Stepwise substitutions in a minibinder against an NADPH-dependent FMN reductase

The target is a bacterial NADPH-dependent FMN reductase. Its binding site spans helices, loops and a short strand, mixing nonpolar patches with charged side chains.

Target sequence: MTLKLNIIVASTRPGRQGPAVGDWFEEYARGHGAFEPVLLDLAKVGLPLYDEPRHPAMQQYEHEHTKRWAKSVAAGDAVVLVTPEYNHTMPPSLVNALDFVYKEWNYKPVGIVSYGGVSGGLRAAQTAREMAATLKMMPIPEGVPIPNFAQSIEEGRFKSNELIDASAKSMLDELAKWAKALKPLREPARTPEPAAA

Starting binder sequence: RPLTLLERVIYRLAALDSRYESRNRRTLLRFIDVFEEVVRNAGDDRAAFRELGRRLRRIADEDGVDAAELRAYLAELEQ

Computed backbone of the complex, before any changes:
Amino acid sequence: MTLKLNIIVASTRPGRQGPAVGDWFEEYARGHGAFEPVLLDLAKVGLPLYDEPRHPAMQQYEHEHTKRWAKSVAAGDAVVLVTPEYNHTMPPSLVNALDFVYKEWNYKPVGIVSYGGVSGGLRAAQTAREMAATLKMMPIPEGVPIPNFAQSIEEGRFKSNELIDASAKSMLDELAKWAKALKPLREPARTPEPAAA
Amino acid sequence: RPLTLLERVIYRLAALDSRYESRNRRTLLRFIDVFEEVVRNAGDDRAAFRELGRRLRRIADEDGVDAAELRAYLAELEQ
Repeated sequence: MTLKLNIIVASTRPGRQGPAVGDWFEEYARGHGAFEPVLLDLAKVGLPLYDEPRHPAMQQYEHEHTKRWAKSVAAGDAVVLVTPEYNHTMPPSLVNALDFVYKEWNYKPVGIVSYGGVSGGLRAAQTAREMAATLKMMPIPEGVPIPNFAQSIEEGRFKSNELIDASAKSMLDELAKWAKALKPLREPARTPEPAAA
Repeated sequence: RPLTLLERVIYRLAALDSRYESRNRRTLLRFIDVFEEVVRNAGDDRAAFRELGRRLRRIADEDGVDAAELRAYLAELEQ
């Protein structure tokens, strides 16, 4: 039984460097071996600003973009959020993506790869953890903060180090434990009927 | 690239906050605020690390954090 990991690249702005961090983490996760990773780049997913008329818990989605997102989220057994820190919080694209669905998040562990300046994105990580908890996710304590991240980007590629790699290993090890434990709770929630169009 | 000593502190605080310690969102945010202030004002010398350790310990005391590994690390910074 192969666990699936959704790696969500949160930034969407022109000139963003989030894909470099996401690509590194996807490669790291594949080499770690606990999960089959799937990278979900929010800039490419292309969700408009939240536009569903009904509460997401009803799973009665009107729009095709929501149905596609719901299917992508439902397929994962665990989540990693790769997020910058904008104004002490996560970017609006990530808030938006989290808002679009509800039950598809339930009973999934989530870890955070945060990046920014001196703080390593830790304020955004805490805000993301708070929101994840409201979605009945398990925000694990282990995370990957990346301080002064621009200094780790060379020619569009992220250059890791032993501390970042150790944090990533610790996060993935813990995510795997939680993903296995929570999977039985999700069987009905992972395969709901799509909302009537 | 090699990380500065202060950058390594971020990993240690995140790891200690995450593993075995009671977590208080208010306390972590206070730690982050103090960490940024110390880094901005003092850079990367040993006196700055001792001051960081003292200020974080005071916050842990005020917020009632009873976390042995975190406390040991804060004491280490104060050295």

The binder has 79 residues, so any higher residue number belongs to the target. At the start, binder helix 1 lies against target P145, P147, L163 and I164, while helix 2 covers target V118, L122 and R123. Every structure here is modeled, and every binding outcome is a prediction drawn from such a model, not a measurement. Each step alters the parent sequence, meaning the best design so far, and is compared with it.

1. Given F35P, predicted binding to the target drops. In the parent sequence, F35 sits in helix 2 and rests against target V118. The variant cannot be placed reliably on the target, so its contacts are unknown. Proline lacks the backbone NH needed for helical hydrogen bonding, and it may disrupt helix 2.

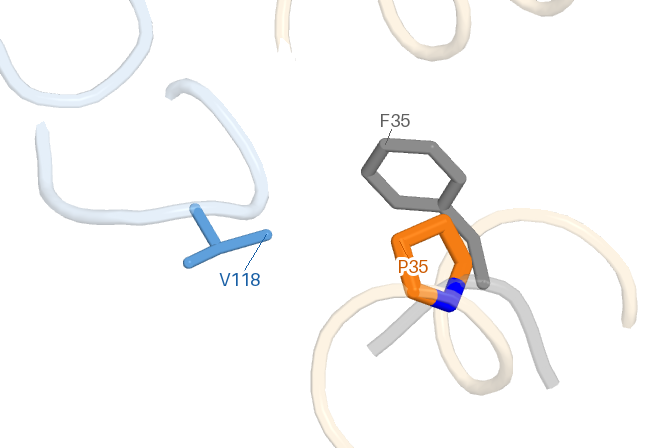
F35P beside target V118, with the old side chain gray, the new one orange and the target residue blue. Here and below, any dashes link polar atoms that lie close in one sampled model; the text counts only contacts that most of the models share.

2. Put simply, Y11H, S18E and L28M are predicted to leave the binder sticking much as before. In helix 1, H11 keeps tyrosine's hydrogen bond to the target P145 backbone but lets go of P147, which binder L6 picks up. E18 adds contact with target E142 at the price of bringing like charges together, and M28 loses a marginal touch on Q126. Small gains and losses may cancel. The parent sequence stays.

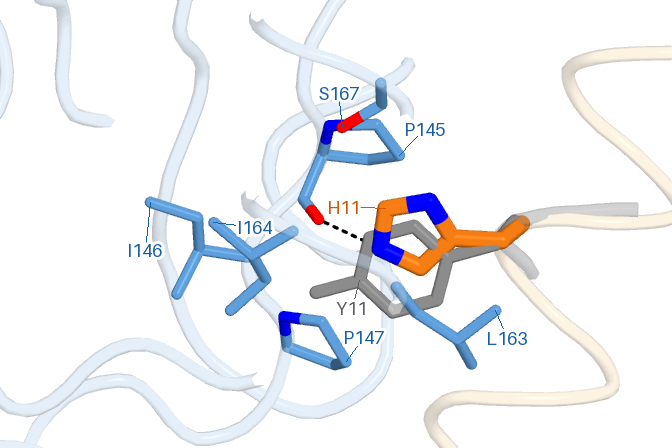
Y11H among target P145, P147, L163 and I164.

3. The E7D and F35M variant's predicted affinity rises far above that of the parent sequence. In helix 1, E7 lies against target P147, whereas the shorter D7 hydrogen-bonds to N161. Binder R1 gains a hydrogen bond to the P147 backbone, and M35 keeps the V118 contact with a flexible, helix-friendly side chain. The new polar contacts may explain the gain, though neither substitution is tested alone. Both are carried forward.

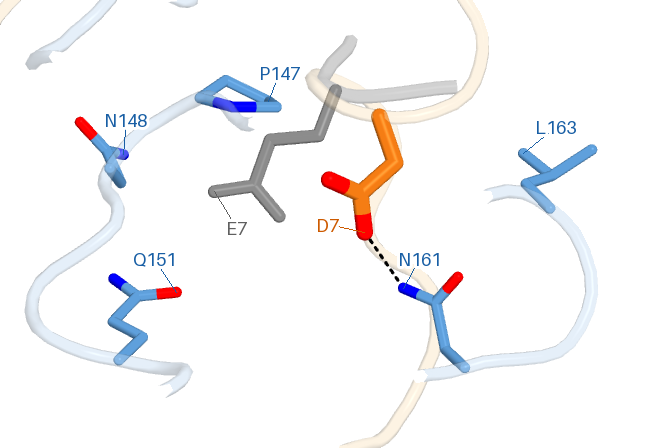
E7D with target P147, N148, Q151, N161 and L163.

4. With R1H, R8E and E21Y, modeled binding drops sharply. R1, in the N-terminal loop, hydrogen-bonds to target P147, S152 and S160, while H1 makes no lasting contact. The binder shifts, and its L3 leaves target N161, E162 and L163. E8 only grazes L163, as R8 does, and Y21 reaches R129. Release of the N-terminal loop plausibly outweighs the new contacts.

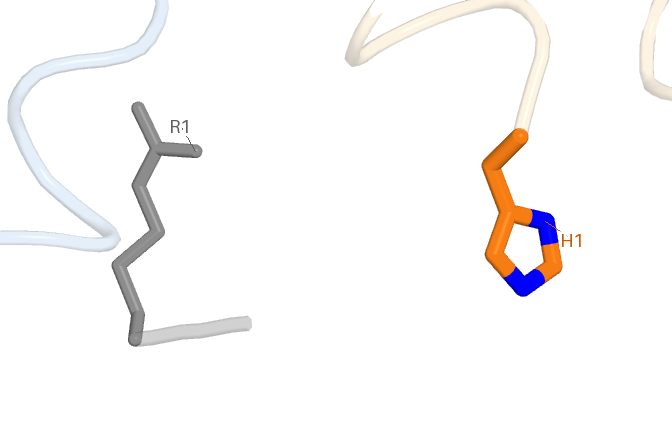
R1H, with the old binder laid onto the new pose and no target residue near enough to draw.

5. E21L is predicted to make the binder stick more tightly, and it joins the parent sequence. Neither side chain at this helix 1 position holds a contact with the target, so the effect appears indirect. The binder shifts: its R8 gains a salt bridge to target E162 and contact with L163, and its Y11 meets P147, while R1 loses hydrogen bonds. The contacts do not reveal why leucine prompts this move.

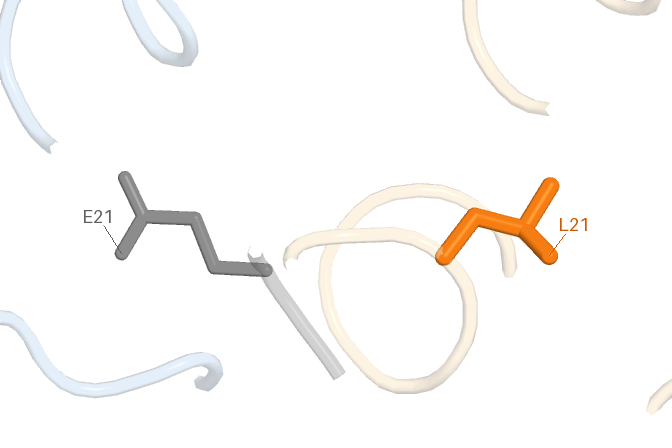
E21L, with the old binder overlaid on the new pose and no target residue close enough to show.

6. The L3N and S22W variant's computed affinity sinks below that of the parent sequence. N3 trades leucine's contact with target N161 for a hydrogen bond to E162. In the loop after helix 1, S22 touches target R129 and P141 and bonds to Q126 through its backbone, whereas W22 disengages. The salt bridge from binder R8 to E162 also goes. Tryptophan may be too bulky here, but either substitution could be responsible.

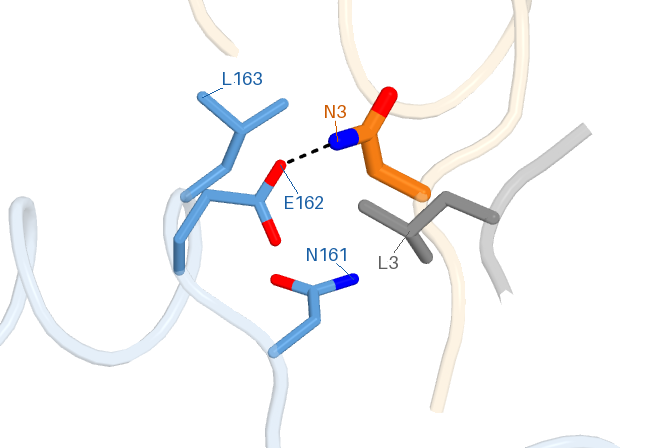
L3N next to target N161, E162 and L163.

7. Given L3Y, S22Y and E36A, predicted binding falls steeply. Y3 only brushes the target, and Y22 keeps contact with R129 but loses the Q126 hydrogen bond. In helix 2, E36 lies against target V118 and forms a salt bridge with R123, which alanine cannot do. Losing that charge pair is a likely cost, although all the altered positions give up contacts.

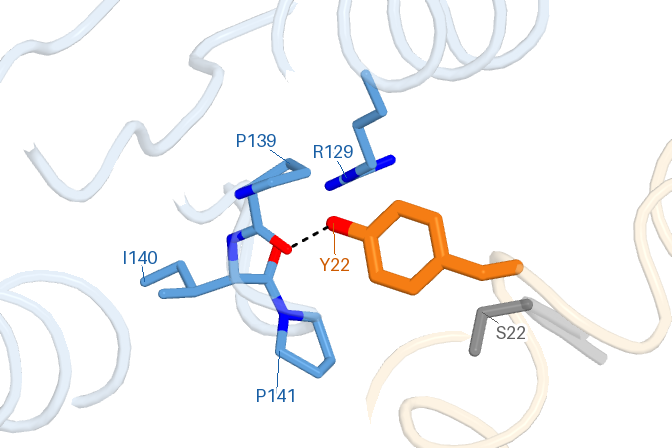
S22Y near target R129, P139, I140 and P141, with the old binder laid onto the new pose.

8. Together, D17V, I32V and F49A make the binder stick more tightly in the model. In helix 1, D17 hardly reaches target L122, while V17 settles against it. A nonpolar side chain should suit that leucine better than a carboxylate does. V32 keeps isoleucine's contacts with target S119, L122 and R123, and position 49 in helix 3 stays off the interface. The credit cannot be divided, and all three enter the parent sequence.

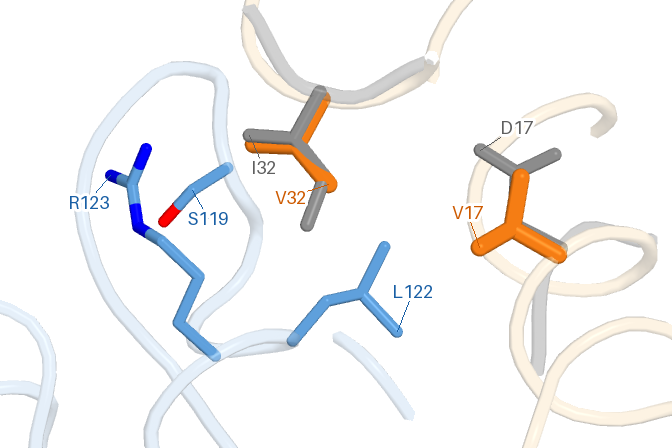
I32V and D17V with target S119, L122 and R123.

9. The A15I, V17I and V32T variant's predicted affinity stays level with the parent sequence. I15 makes fuller contact than alanine with target P145 and S167, while I17 and T32 keep the same partners as the valines they replace. Binder R19 loses its salt bridge to target E142, perhaps offsetting the added packing. None is kept.

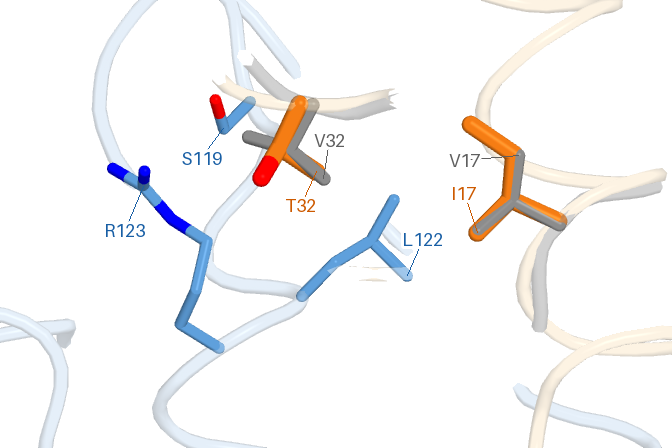
V32T and V17I with target S119, L122 and R123.

10. With R1P, computed binding stays level. R1 at this stage hydrogen-bonds to target Q151, whereas proline merely skims E154. That hydrogen bond therefore seems to contribute little, as is common for exposed bonds at a chain end. The parent sequence retains R1.

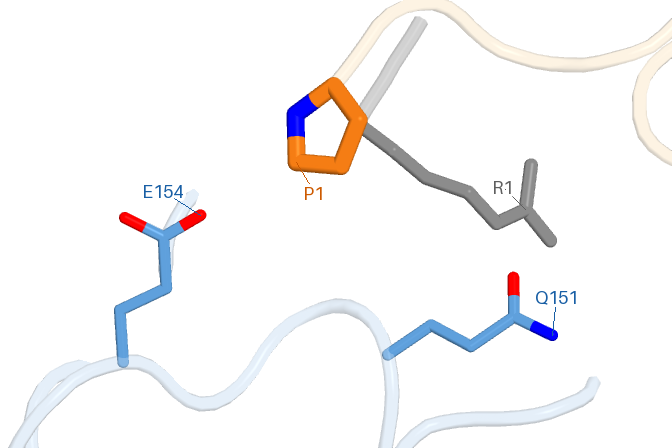
R1P near target Q151 and E154.

11. L29Y is expected to leave the binder sticking about as before. L29 in helix 2 rests on target R123, and tyrosine extends that contact to Q126, while binder R1 loses its bond to Q151. The position appears to have room for a ring without profiting from it, and leucine stays.

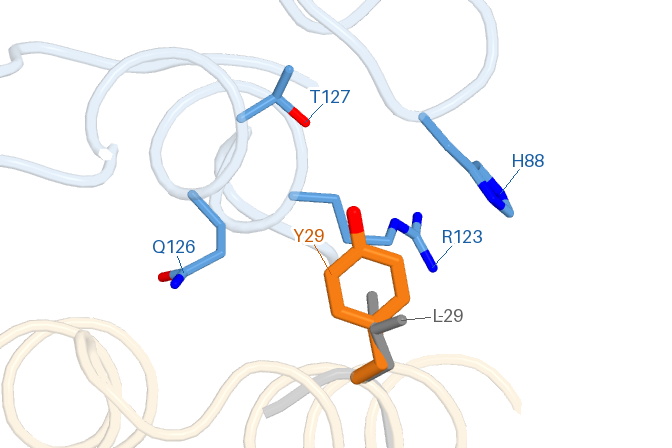
L29Y with target H88, R123, Q126 and T127.

12. The L3E and R8E variant's modeled affinity sinks below that of the parent sequence. E3 loses leucine's contact with target N161. Reversing the charge at position 8 removes the salt bridge to E162 and most of the contact with L163. Binder S18 also loses its hydrogen bonds to the target backbone. Added negative charge near the acidic E162 is a plausible cause.

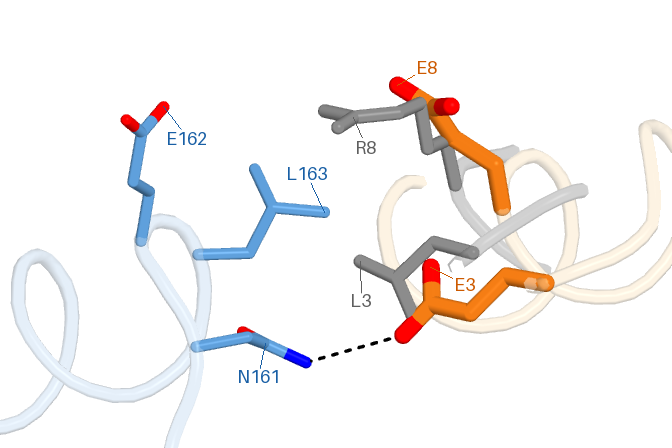
R8E and L3E beside target N161, E162 and L163.

13. Given Y11F and S22L, predicted binding holds steady. F11 lies against target P147, L163 and I164 just as tyrosine does, suggesting that the ring matters more than the hydroxyl. L22 replaces serine's contacts with packing against target A125 and Q126, which may compensate for polar contacts lost by binder S18 and R25. Neither substitution is adopted.

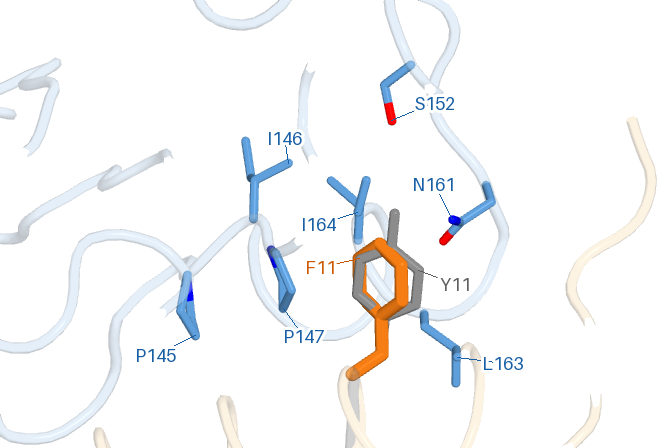
Y11F among target P145, P147, L163 and I164.

14. Put simply, R8Y leaves the modeled binder sticking about as tightly as before. Tyrosine gives up the salt bridge to target E162 but stays against L163. Elsewhere, binder Y11 gains a hydrogen bond to S152, and binder L3 leaves N161. The salt bridge thus seems replaceable, at least while the L163 contact survives. R8 remains in the parent sequence.

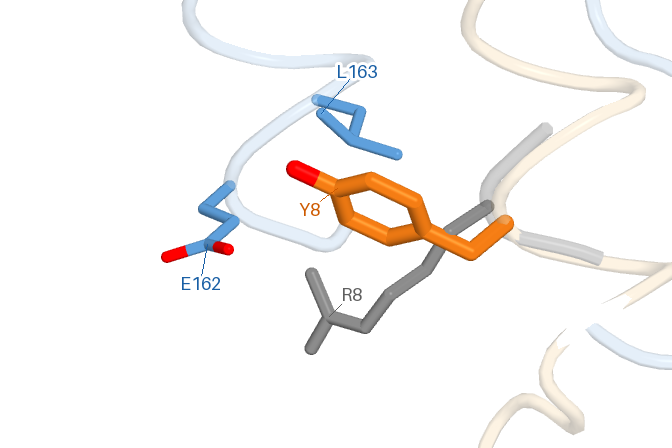
R8Y beside target E162 and L163.

15. The R25I and E36W variant's predicted affinity sinks far below that of the parent sequence. I25 loses arginine's salt bridge to target E130 and scarcely reaches Q126. W36 still touches V118 but cannot pair with the charge of R123, and binder D33 loses its bridge to R123 too. Nonpolar side chains appear to be poor replacements for the charge pairing along helix 2.

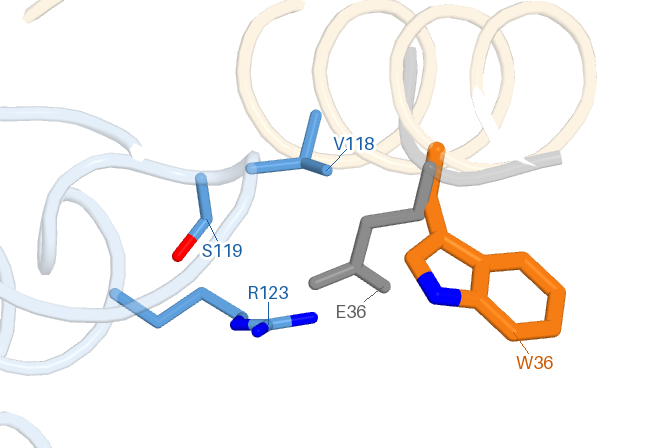
E36W with target V118, S119 and R123.

16. L3S and S18L are predicted to make the binder stick much less tightly. S18 hydrogen-bonds to target R129 and the backbone of P141 and G143. Leucine has no hydroxyl and instead leans on L122, G143 and P145. S3 loses contact with N161, and binder R8 comes away from E162 and L163. The damage could arise at either position.

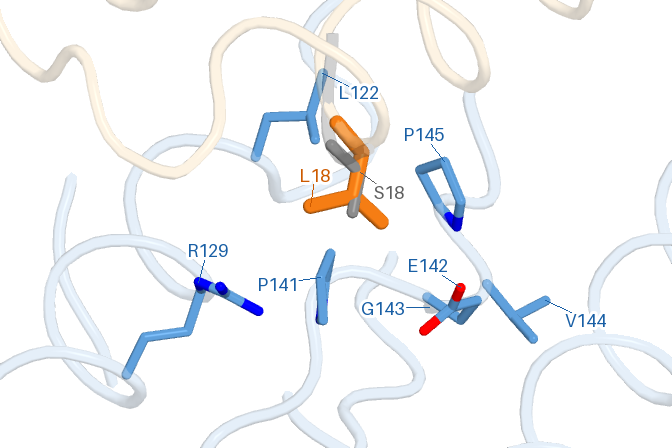
S18L among target L122, R129, P141, G143 and P145.

17. With A15Y, E36W and V39I, computed binding drops. Y15 reaches farther than alanine, resting on target S167 and hydrogen-bonding to S170, and I39 keeps valine's contact with V118. Once again, W36 comes with the loss of the salt bridges from binder positions 33 and 36 to target R123, which probably outweighs anything Y15 adds.

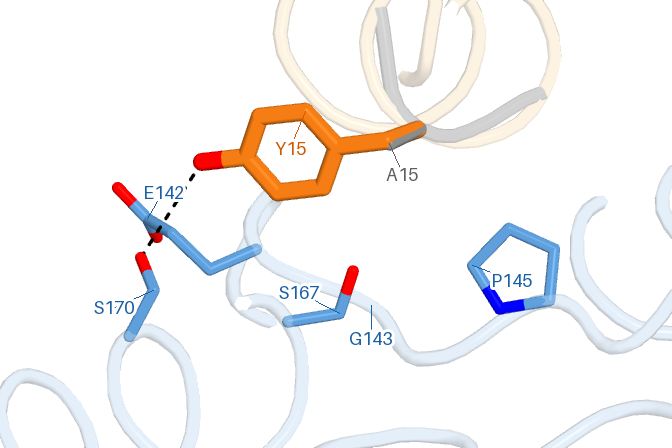
A15Y near target P145, S167 and S170.

The best design overall comes from step 8 and carries E7D, D17V, E21L, I32V, F35M and F49A. Its predicted binding is far stronger than that of the start.

Final binder sequence: RPLTLLDRVIYRLAALVSRYLSRNRRTLLRFVDVMEEVVRNAGDDRAAARELGRRLRRIADEDGVDAAELRAYLAELEQ

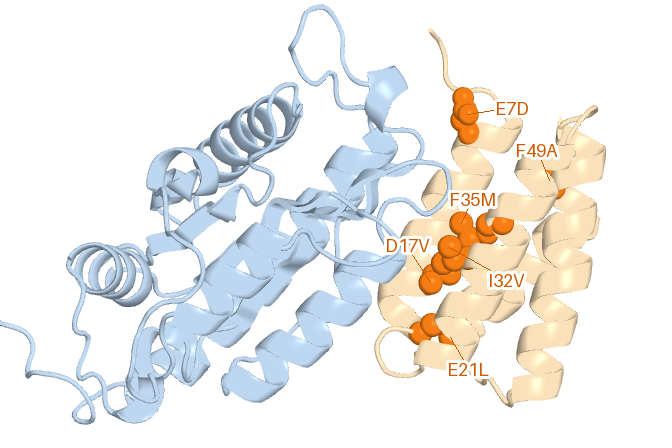
The final complex, with the target pale blue, the binder pale orange and side chains that differ from the start as orange spheres.

The predictions favor a binder that combines nonpolar packing with matched charges. Compact side chains at binder positions 10, 17, 32 and 39 cover target V118 and L122, and a ring at position 11 lies against L163 and I164. On helix 2, acidic D33 and E36 pair with target R123, and basic R25 pairs with E130. On helix 1, a small polar S18 bonds to the target backbone, and either arginine or tyrosine at position 8 reaches L163. The predictions also favor D7 together with M35, and leucine at position 21, although none holds a steady target contact in the final model.

They disfavor proline at binder position 35. Every variant that replaces L3 or E36 also fares worse, as do those with glutamate at 8, leucine at 18 or an aromatic residue at 22, but these substitutions always come with others, so their separate costs are uncertain. Larger side chains at positions 15 and 29 add contacts without yielding a better variant, which suggests that preserving the charge pairs on helix 2 matters more than covering extra surface.